The target was the bacterial molecular chaperone Tir.

Target sequence: MSEYFNRVKDYLMDLEYRIVTEDAAEELVVIEKEEDGISNVVIDCEDSIVIIEGLLFEMNAGSADIFKSLLMKNREVVHGAFALDETGKRVIFRDTLQLENLDLNELEASLNSLKLVLSEYSAELIEFSKA

Starting nanobody sequence: DVQLVESGGGLVQPGGSLRLSCAASGFTFSTYLMGWFRQAPGKEREFIGAITANLGAAYYEVSEKGRFTISRDNSKNTLYLQMNSLRPEDTAVYYCAATLIWRDPSRPAYWGQGTLVTVSS

Predicted structure:
């Protein structure tokens, strides 16, 4: 287990997230903090970066209006962004940070951005998921 | 000790409705992507749909959209599948599943033992 992965886990616990499961071979954890509305968020250390991804919803076809809205909202998102995954159907929150100089504040800011996204946009995102 | 226990299966006439429940224990239900699968006799198990942890947003295999509704009640640690306009081809054992690493939906962490739904006149 790398020193970077251990540091990331220590930071997550300092921020009072629960580590619900760990895949040590992939250097990956899944975290939650129910009081902040954060669940099922993957924290994945790969090479020189940590990847933060939360699944929000999946669309069958989507629409240009939904994609446009998500892109416009990305200007309001302080850290991270809405993205589609490789299937083109799953809308995720995604951020990446460098591991080498990662500090608690950077990780906290990324996760607080997700918290804000969920609190500000949840109703609209749920409506998008129905399309 | 993790358990997923489906209930609500049974015999129903074509065009009828059933509501399946999946009671969860032994893990933090609210943190998992929860899904429904089914396996008809002699067929491979197939995905029906799932509901996300962060938003509670449900999504479905395209052929099932409009007839099936997935919901969850985190206060009761229970996942639901409402099935309407049932057809004989919906006859199957229905399984709930819990996925923590949503990136690999083919390998849920936990499976229920299933509940049989028979659609027959």
């Amino acid at each position: 287990m790398s020193e970077y992965f251990n540091r990331v886990k220590d930071y997550l616990m300092d921020l009072e997230y629960r580590i619900v499961t760990e895949d040590a071979a992939e250097e990956l954890v899944v975290i939650e903090k129910e009081e902040d509305g954060i669940s099922n968020v993957v924290i994945d250390c790969e090479d020189s970066i940590v990847i933060i991804e939360g699944l929000l919803f999946e669309m069958n076809a989507g629409s240009a209006d939904i994609f446009k809205s998500l892109l416009m909202k990305n200007r309001e998102v302080v850290h991270g962004a809405f993205a589609l995954d490789e299937t083109g159907k799953r809308v995720i929150f995604r951020d990446t940070l460098q591991l080498e100089n990662l500090d608690l504040n950077e990780l906290e800011a990324s996760l607080n951005s997700l918290k804000l996204v969920l609190s500000e946009y949840s109703a609209e995102l749920i409506e998008f998921s129905k399309a | 000790d993790v358990q997923l226990v489906e209930s609500g299966g049974g015999l129903v006439q074509p065009g009828g409705s059933l509501r399946l429940s999946c009671a969860a224990s032994g893990f933090t239900f609210s943190t998992y992507l929860m899904g429904w699968f089914r396996q008809a006799p002699g067929k491979e198990r197939e995905f029906i749909g799932a509901i996300t942890a962060n938003l509670g947003a449900a999504y479905y295999e395209v052929s099932e959209k409009g007839r099936f509704t997935i919901s969850r009640d985190n206060s009761k640690n229970t996942l639901y599948l409402q099935m309407n306009s049932l057809r004989p081809e919906d006859t199957a054992v229905y399984y709930c599943a819990a996925t923590l690493i949503w990136r690999d939906p083919s390998r849920p962490a936990y499976w229920g033992q299933g509940t049989l739904v028979t659609v027959s006149s």

All structures and binding effects described here were predicted by computation, not measured in a laboratory.

## Trial 1: Position 52

Predicted affinity fell sharply when the binder's threonine 52, in CDR2, was changed to serine. Thr52 had rested against target Leu55 and Leu56 and hydrogen-bonded to the Leu56 backbone. Serine keeps the hydroxyl but lacks the methyl group, so lost packing may explain the drop, although the variant could not be placed reliably on the target.

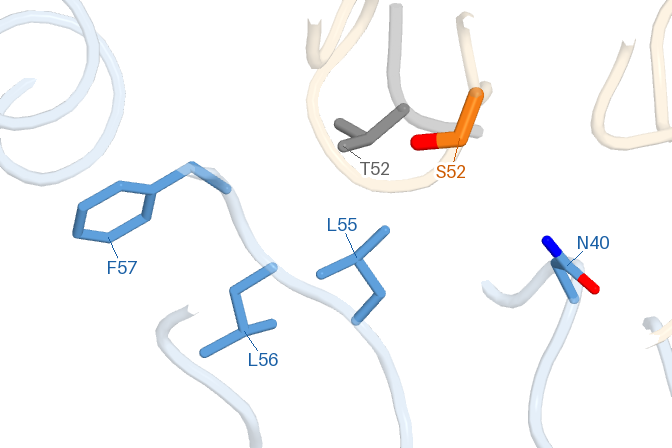
Threonine 52 to serine, with the old side chain gray, the new one orange, and target Asn40, Leu55, Leu56 and Phe57 blue. These views use one predicted model apiece and draw its polar contacts as dashes; the text counts only contacts that most of the models share.

## Trial 2: Position 52

Relative to the incumbent, still the starting design, threonine 52 to valine made the predicted interaction much weaker. No dependable pose emerged. Valine has threonine's shape but no hydroxyl to offer the backbone of target Leu56, which suggests that shape alone was not enough.

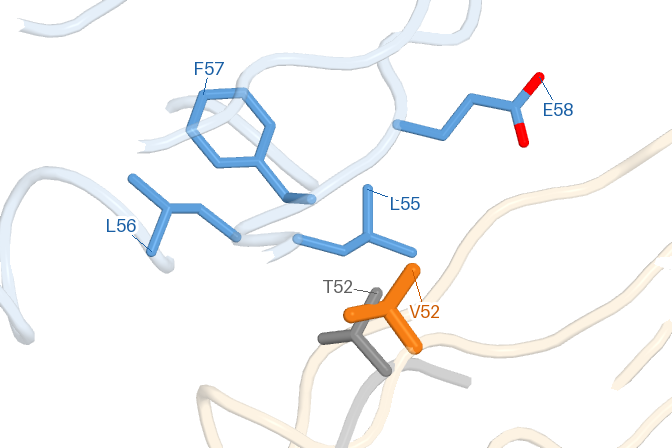
Threonine 52 to valine beside target Leu55, Leu56, Phe57 and Glu58.

## Trial 3: Positions 31 and 52

Consider threonine 31 to serine with threonine 52 to isoleucine, which greatly worsened predicted binding. In CDR1, Thr31 had touched target Glu32 and Ser39, while its backbone hydrogen-bonded to Asn40. The pair removed a methyl at one site and a hydroxyl at the other, but the pose was uncertain and neither edit could be blamed alone.

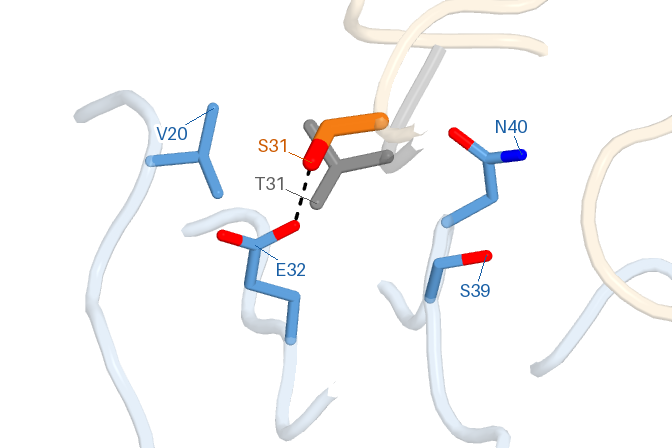
Threonine 31 to serine near target Val20, Glu32, Ser39 and Asn40.

## Trial 4: Position 55

Grafting leucine 55 to methionine onto the incumbent loosened its modelled grip. The binder's Leu55 had nestled among target Leu56, Leu118, Ser122 and Leu125. Methionine is also hydrophobic, but its more flexible chain may cost more to hold still. There was no reliable structure to check this against.

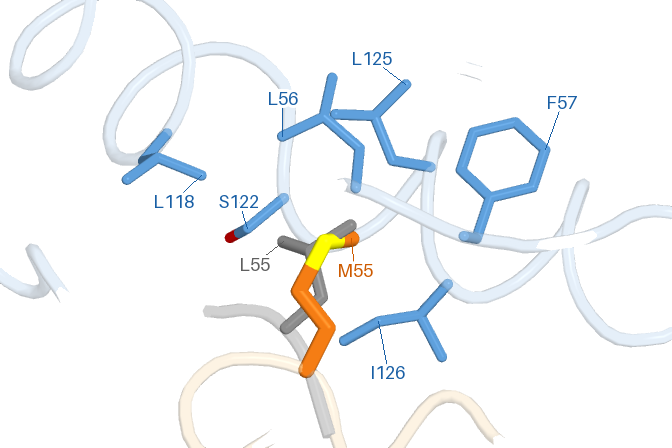
Leucine 55 to methionine among target Leu56, Leu118, Ser122 and Leu125.

## Trial 5: Position 52

Predicted affinity for the threonine 52 to histidine variant dropped steeply, and its placement was unresolved. A ring probably fits poorly where threonine met target Leu55 and Leu56. Together with serine and valine, this pointed to a need for a small side chain that both packs and hydrogen-bonds.

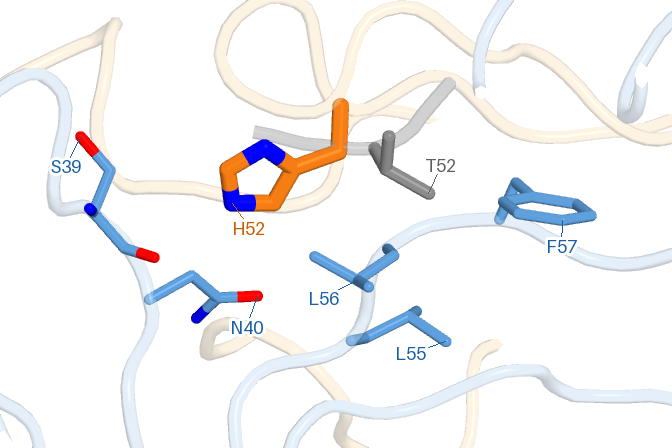
Threonine 52 to histidine, overlaid on the incumbent's pose, near target Asn40, Leu55 and Leu56.

## Trial 6: Positions 31 and 59

Compared with the incumbent, threonine 31 to phenylalanine plus tyrosine 59 to asparagine made the computed interaction far weaker. Tyr59, in CDR2, had lain against target Glu58. Either shrinking it or adding bulk beside target Glu32 and Ser39 could have hurt, and the variant gave no trustworthy pose.

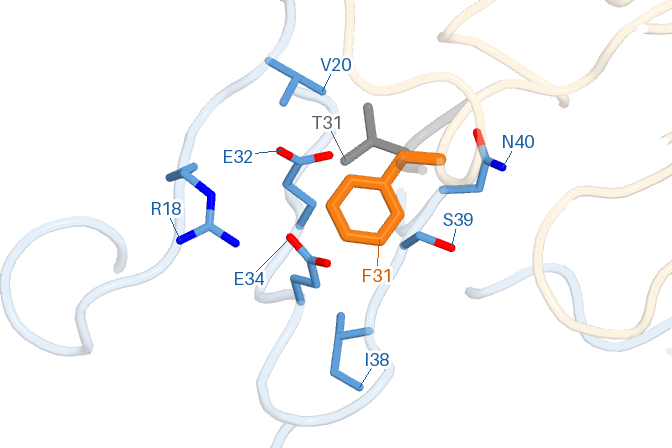
Threonine 31 to phenylalanine near target Glu32, Glu34, Ser39 and Asn40.

## Trial 7: Positions 33 and 59

Take leucine 33 to isoleucine with tyrosine 59 to lysine, which left predicted binding much worse. Leu33, in CDR1, had only grazed target Asn40 and Leu55. Lysine might in principle pair with target Glu58, but no credible complex supported that. Losing the aromatic ring and altering the branching at position 33 were both possible causes.

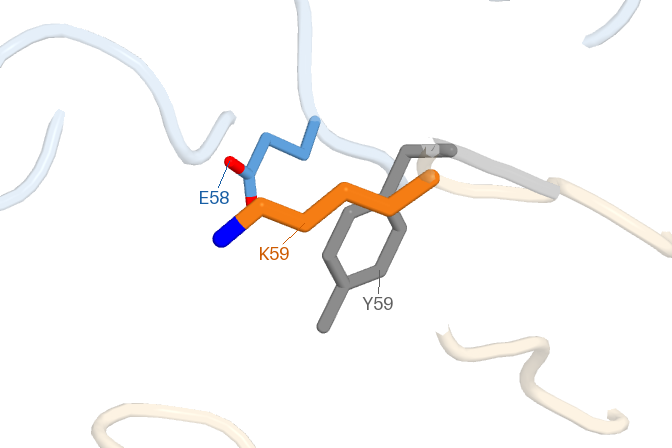
Tyrosine 59 to lysine, overlaid on the incumbent's pose, beside target Glu58.

## Trial 8: Position 55

Introducing leucine 55 to phenylalanine weakened the incumbent's predicted hold. The new contacts could not be assigned with confidence. Since methionine had also lost ground, the patch around target Leu56 and Leu125 appeared to prefer leucine's shape, beyond its hydrophobicity.

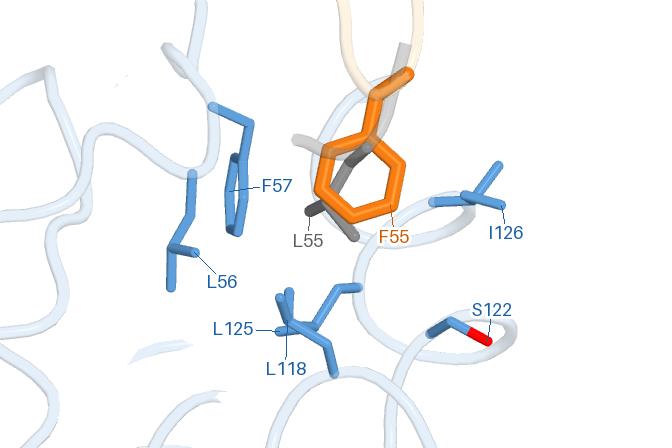
Leucine 55 to phenylalanine among target Leu56, Leu118, Ser122 and Leu125.

## Trial 9: Position 100

Expected affinity for the leucine 100 to histidine variant went far down. In CDR3, Leu100 had covered target Val20, Thr21 and Val30, with a backbone hydrogen bond to Asn40. A polar ring probably suits this largely nonpolar strand surface poorly, though the variant's pose remained uncertain.

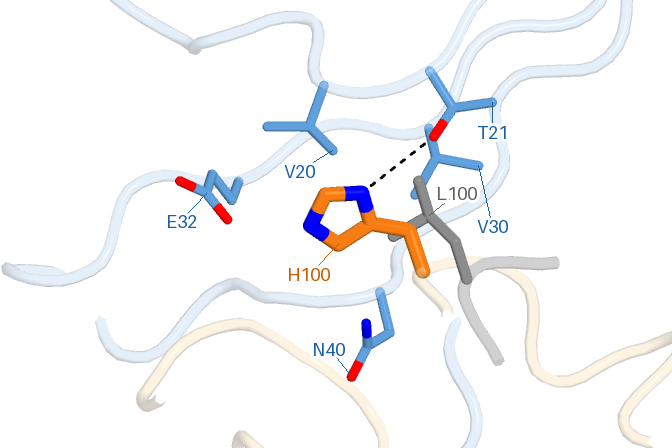
Leucine 100 to histidine near target Val20, Thr21, Val30 and Asn40.

## Trial 10: Positions 99 and 102

Against the incumbent, threonine 99 to tyrosine with tryptophan 102 to tyrosine made the predicted interaction weaker. The binder's Thr99 had only brushed target Asn40. Trp102, however, had contacted target Asn40, Val42, Glu53, Gly54, Leu55, Arg90 and Ile92, and hydrogen-bonded with Asn40 and Arg90. A smaller ring may have underfilled that site, but the pose was unreliable and the two edits' effects were not separated.

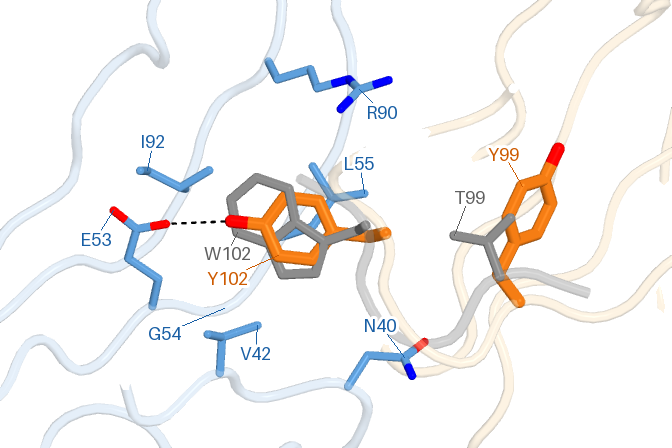
Threonine 99 to tyrosine and tryptophan 102 to tyrosine near target Asn40, Val42, Leu55 and Ile92.

## Trial 11: Position 54

Consider asparagine 54 to isoleucine, which improved predicted binding and gave a new incumbent. In CDR2, Asn54 had touched target Ser39 and hydrogen-bonded to the backbones of target Ser39 and Leu55. Isoleucine instead lay against target Gly54, Leu56 and Leu118, while the binder's Leu55 lost its contact with Leu118. Burying nonpolar surface apparently outweighed the lost hydrogen bonds, which often gain little because they replace bonds to water.

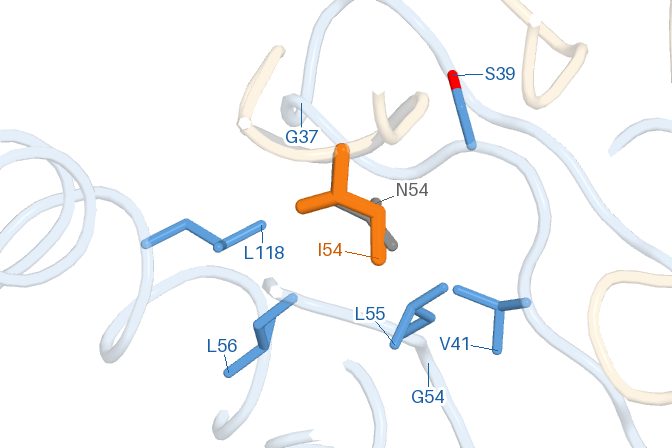
Asparagine 54 to isoleucine among target Ser39, Gly54, Leu55, Leu56 and Leu118.

## Trial 12: Positions 99 and 101

Grafting threonine 99 to isoleucine and isoleucine 101 to asparagine onto the incumbent tightened its predicted grip, and both were carried forward with Ile54. The old residues had made only glancing contacts. Now the Ile99 backbone hydrogen-bonded to target Asn40, and Asn101 settled against target Val30.

Elsewhere, the binder's Leu33 gained contact with target Asn40, and its Tyr59 with target Leu55. Its Thr31 traded target Glu32 for Glu34 and lost its hydrogen bond to Asn40, while its Thr52 lost the bond to target Leu56. The loops seemed to have reseated, an effect that could not be credited to either edit alone.

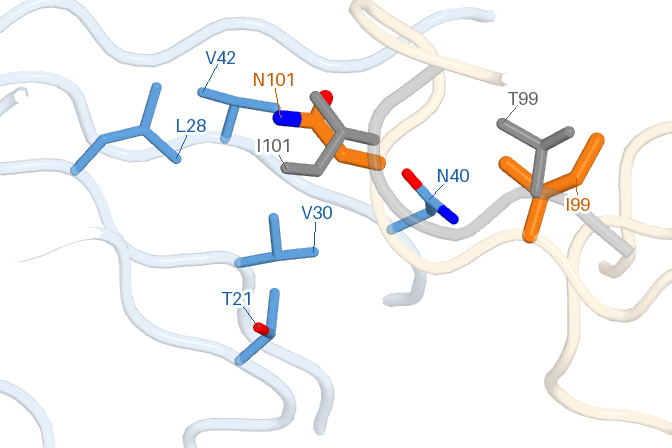
Threonine 99 to isoleucine and isoleucine 101 to asparagine near target Thr21, Leu28, Val30 and Asn40.

## Trial 13: Position 31

Predicted affinity for the threonine 31 to aspartate variant fell heavily. Where threonine had touched target Glu34, aspartate formed a salt bridge with target Arg18 but also sat against the negatively charged Glu32. Elsewhere, contacts with target Leu118 and Val20 were gained, and others with Asn40 and Arg90 lost. Repulsion plausibly outweighed the salt bridge, a reminder to check every neighbour of a new charge.

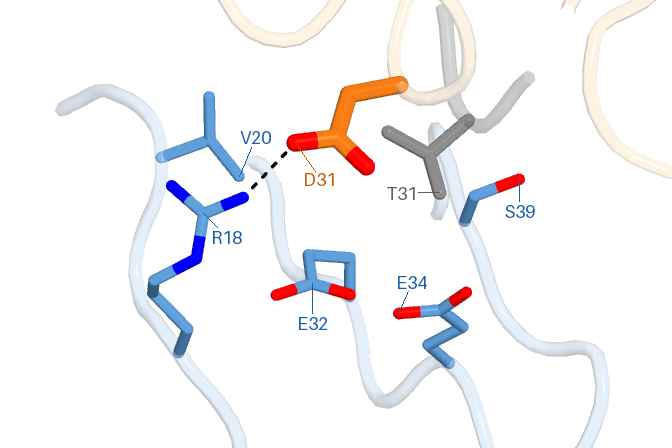
Threonine 31 to aspartate near target Arg18, Glu32 and Glu34.

## Trial 14: Position 102

Relative to the incumbent, tryptophan 102 to leucine made the modelled interaction much weaker. Tryptophan had spanned target Asn40, Val42, Glu53, Gly54, Leu55 and Ile92. The variant found no convincing pose, probably because leucine cannot cover the area of a broad, flat indole ring.

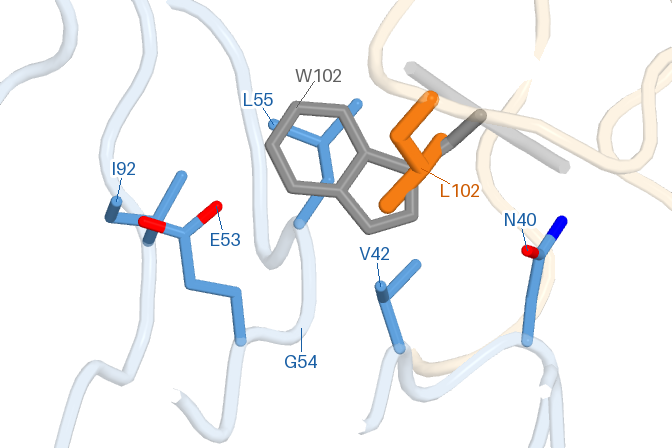
Tryptophan 102 to leucine among target Asn40, Val42, Glu53, Gly54, Leu55 and Ile92.

## Trial 15: Position 30

Take serine 30 to glycine, which left predicted binding about the same and was not kept. The binder's Ser30 had only skimmed target Glu34, and glycine made no lasting contact. There was apparently little to lose here.

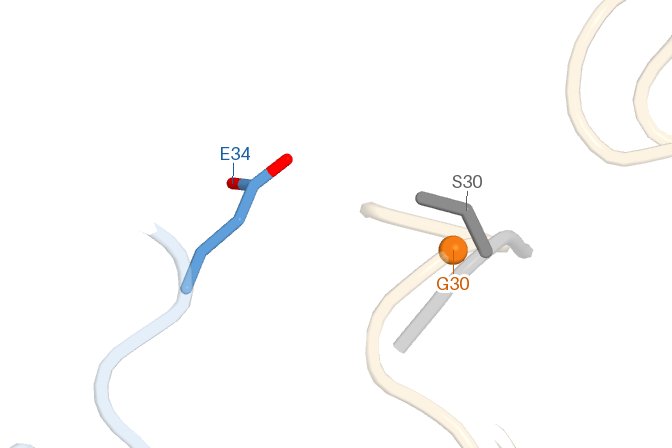
Serine 30 to glycine near target Glu34.

## Trial 16: Position 57

Adding alanine 57 to tyrosine to the incumbent greatly loosened its predicted grip. The binder's Ala57 had touched target Phe57. Tyrosine also reached target Leu56, Leu125, Ile126 and Ser129, hydrogen-bonding to the helix backbone at Leu125 and Ile126. However, target Asn40 lost its contact with the binder's Leu33 and its hydrogen bonds to the Ile99 and Trp102 backbones. The larger ring may have gained local contacts by levering CDR3 out of position.

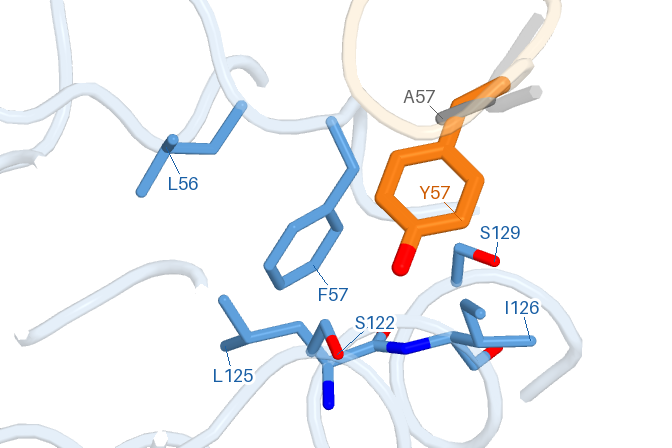
Alanine 57 to tyrosine beside target Leu56, Phe57, Leu125, Ile126 and Ser129.

## Trial 17: Position 103

Predicted affinity for the arginine 103 to lysine variant stayed about level, so the incumbent was retained. The binder's Arg103 had leaned on target Val42 and formed salt bridges with Asp44 and Glu53. Lysine kept the Val42 contact and the Glu53 bridge, suggesting that the Asp44 bridge added little.

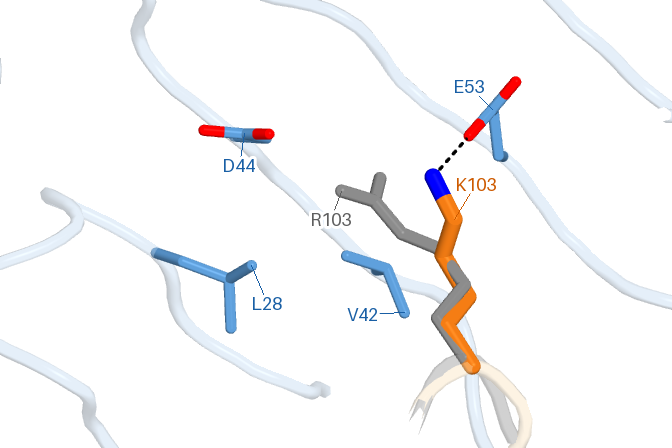
Arginine 103 to lysine near target Val42, Asp44 and Glu53.

## The best design and what the target wants

The best design carried asparagine 54 to isoleucine, threonine 99 to isoleucine and isoleucine 101 to asparagine. Its predicted binding was far better than the starting design's, with moderate confidence in the modelled interface.

Final sequence: DVQLVESGGGLVQPGGSLRLSCAASGFTFSTYLMGWFRQAPGKEREFIGAITAILGAAYYEVSEKGRFTISRDNSKNTLYLQMNSLRPEDTAVYYCAAILNWRDPSRPAYWGQGTLVTVSS

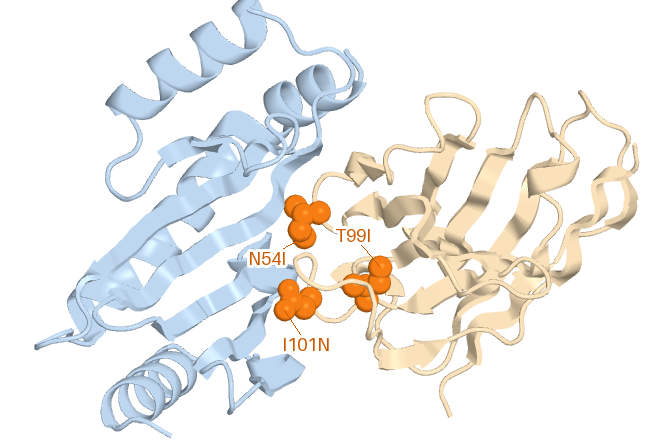
The final complex, with the target pale blue, the binder pale orange and the side chains that differ from the start as orange spheres.

In CDR3, the predictions favored a broad tryptophan at 102, against target Val42, Leu55 and Ile92, and a nonpolar leucine at 100. Ile99 and Asn101 were favored as a pair, and the backbones of binder residues 99, 100 and 102 all hydrogen-bonded to target Asn40. Either arginine or lysine served at 103, opposite target Glu53.

In CDR2, they favored threonine at 52, leucine at 55, a small residue at 57 and hydrophobic isoleucine at 54. The exact seat of Ile54 was less certain, since in the final model it lay against target Gly37 and Ser39. Keeping the binder's Leu33 and Tyr59 looked prudent, though neither was changed alone, while position 30 tolerated glycine.

The predictions argued against a negative charge at 31, histidine at 52 or 100, and a smaller side chain at 102. They also disfavored bulk at 57, where new contacts came with the loss of hydrogen bonds to target Asn40.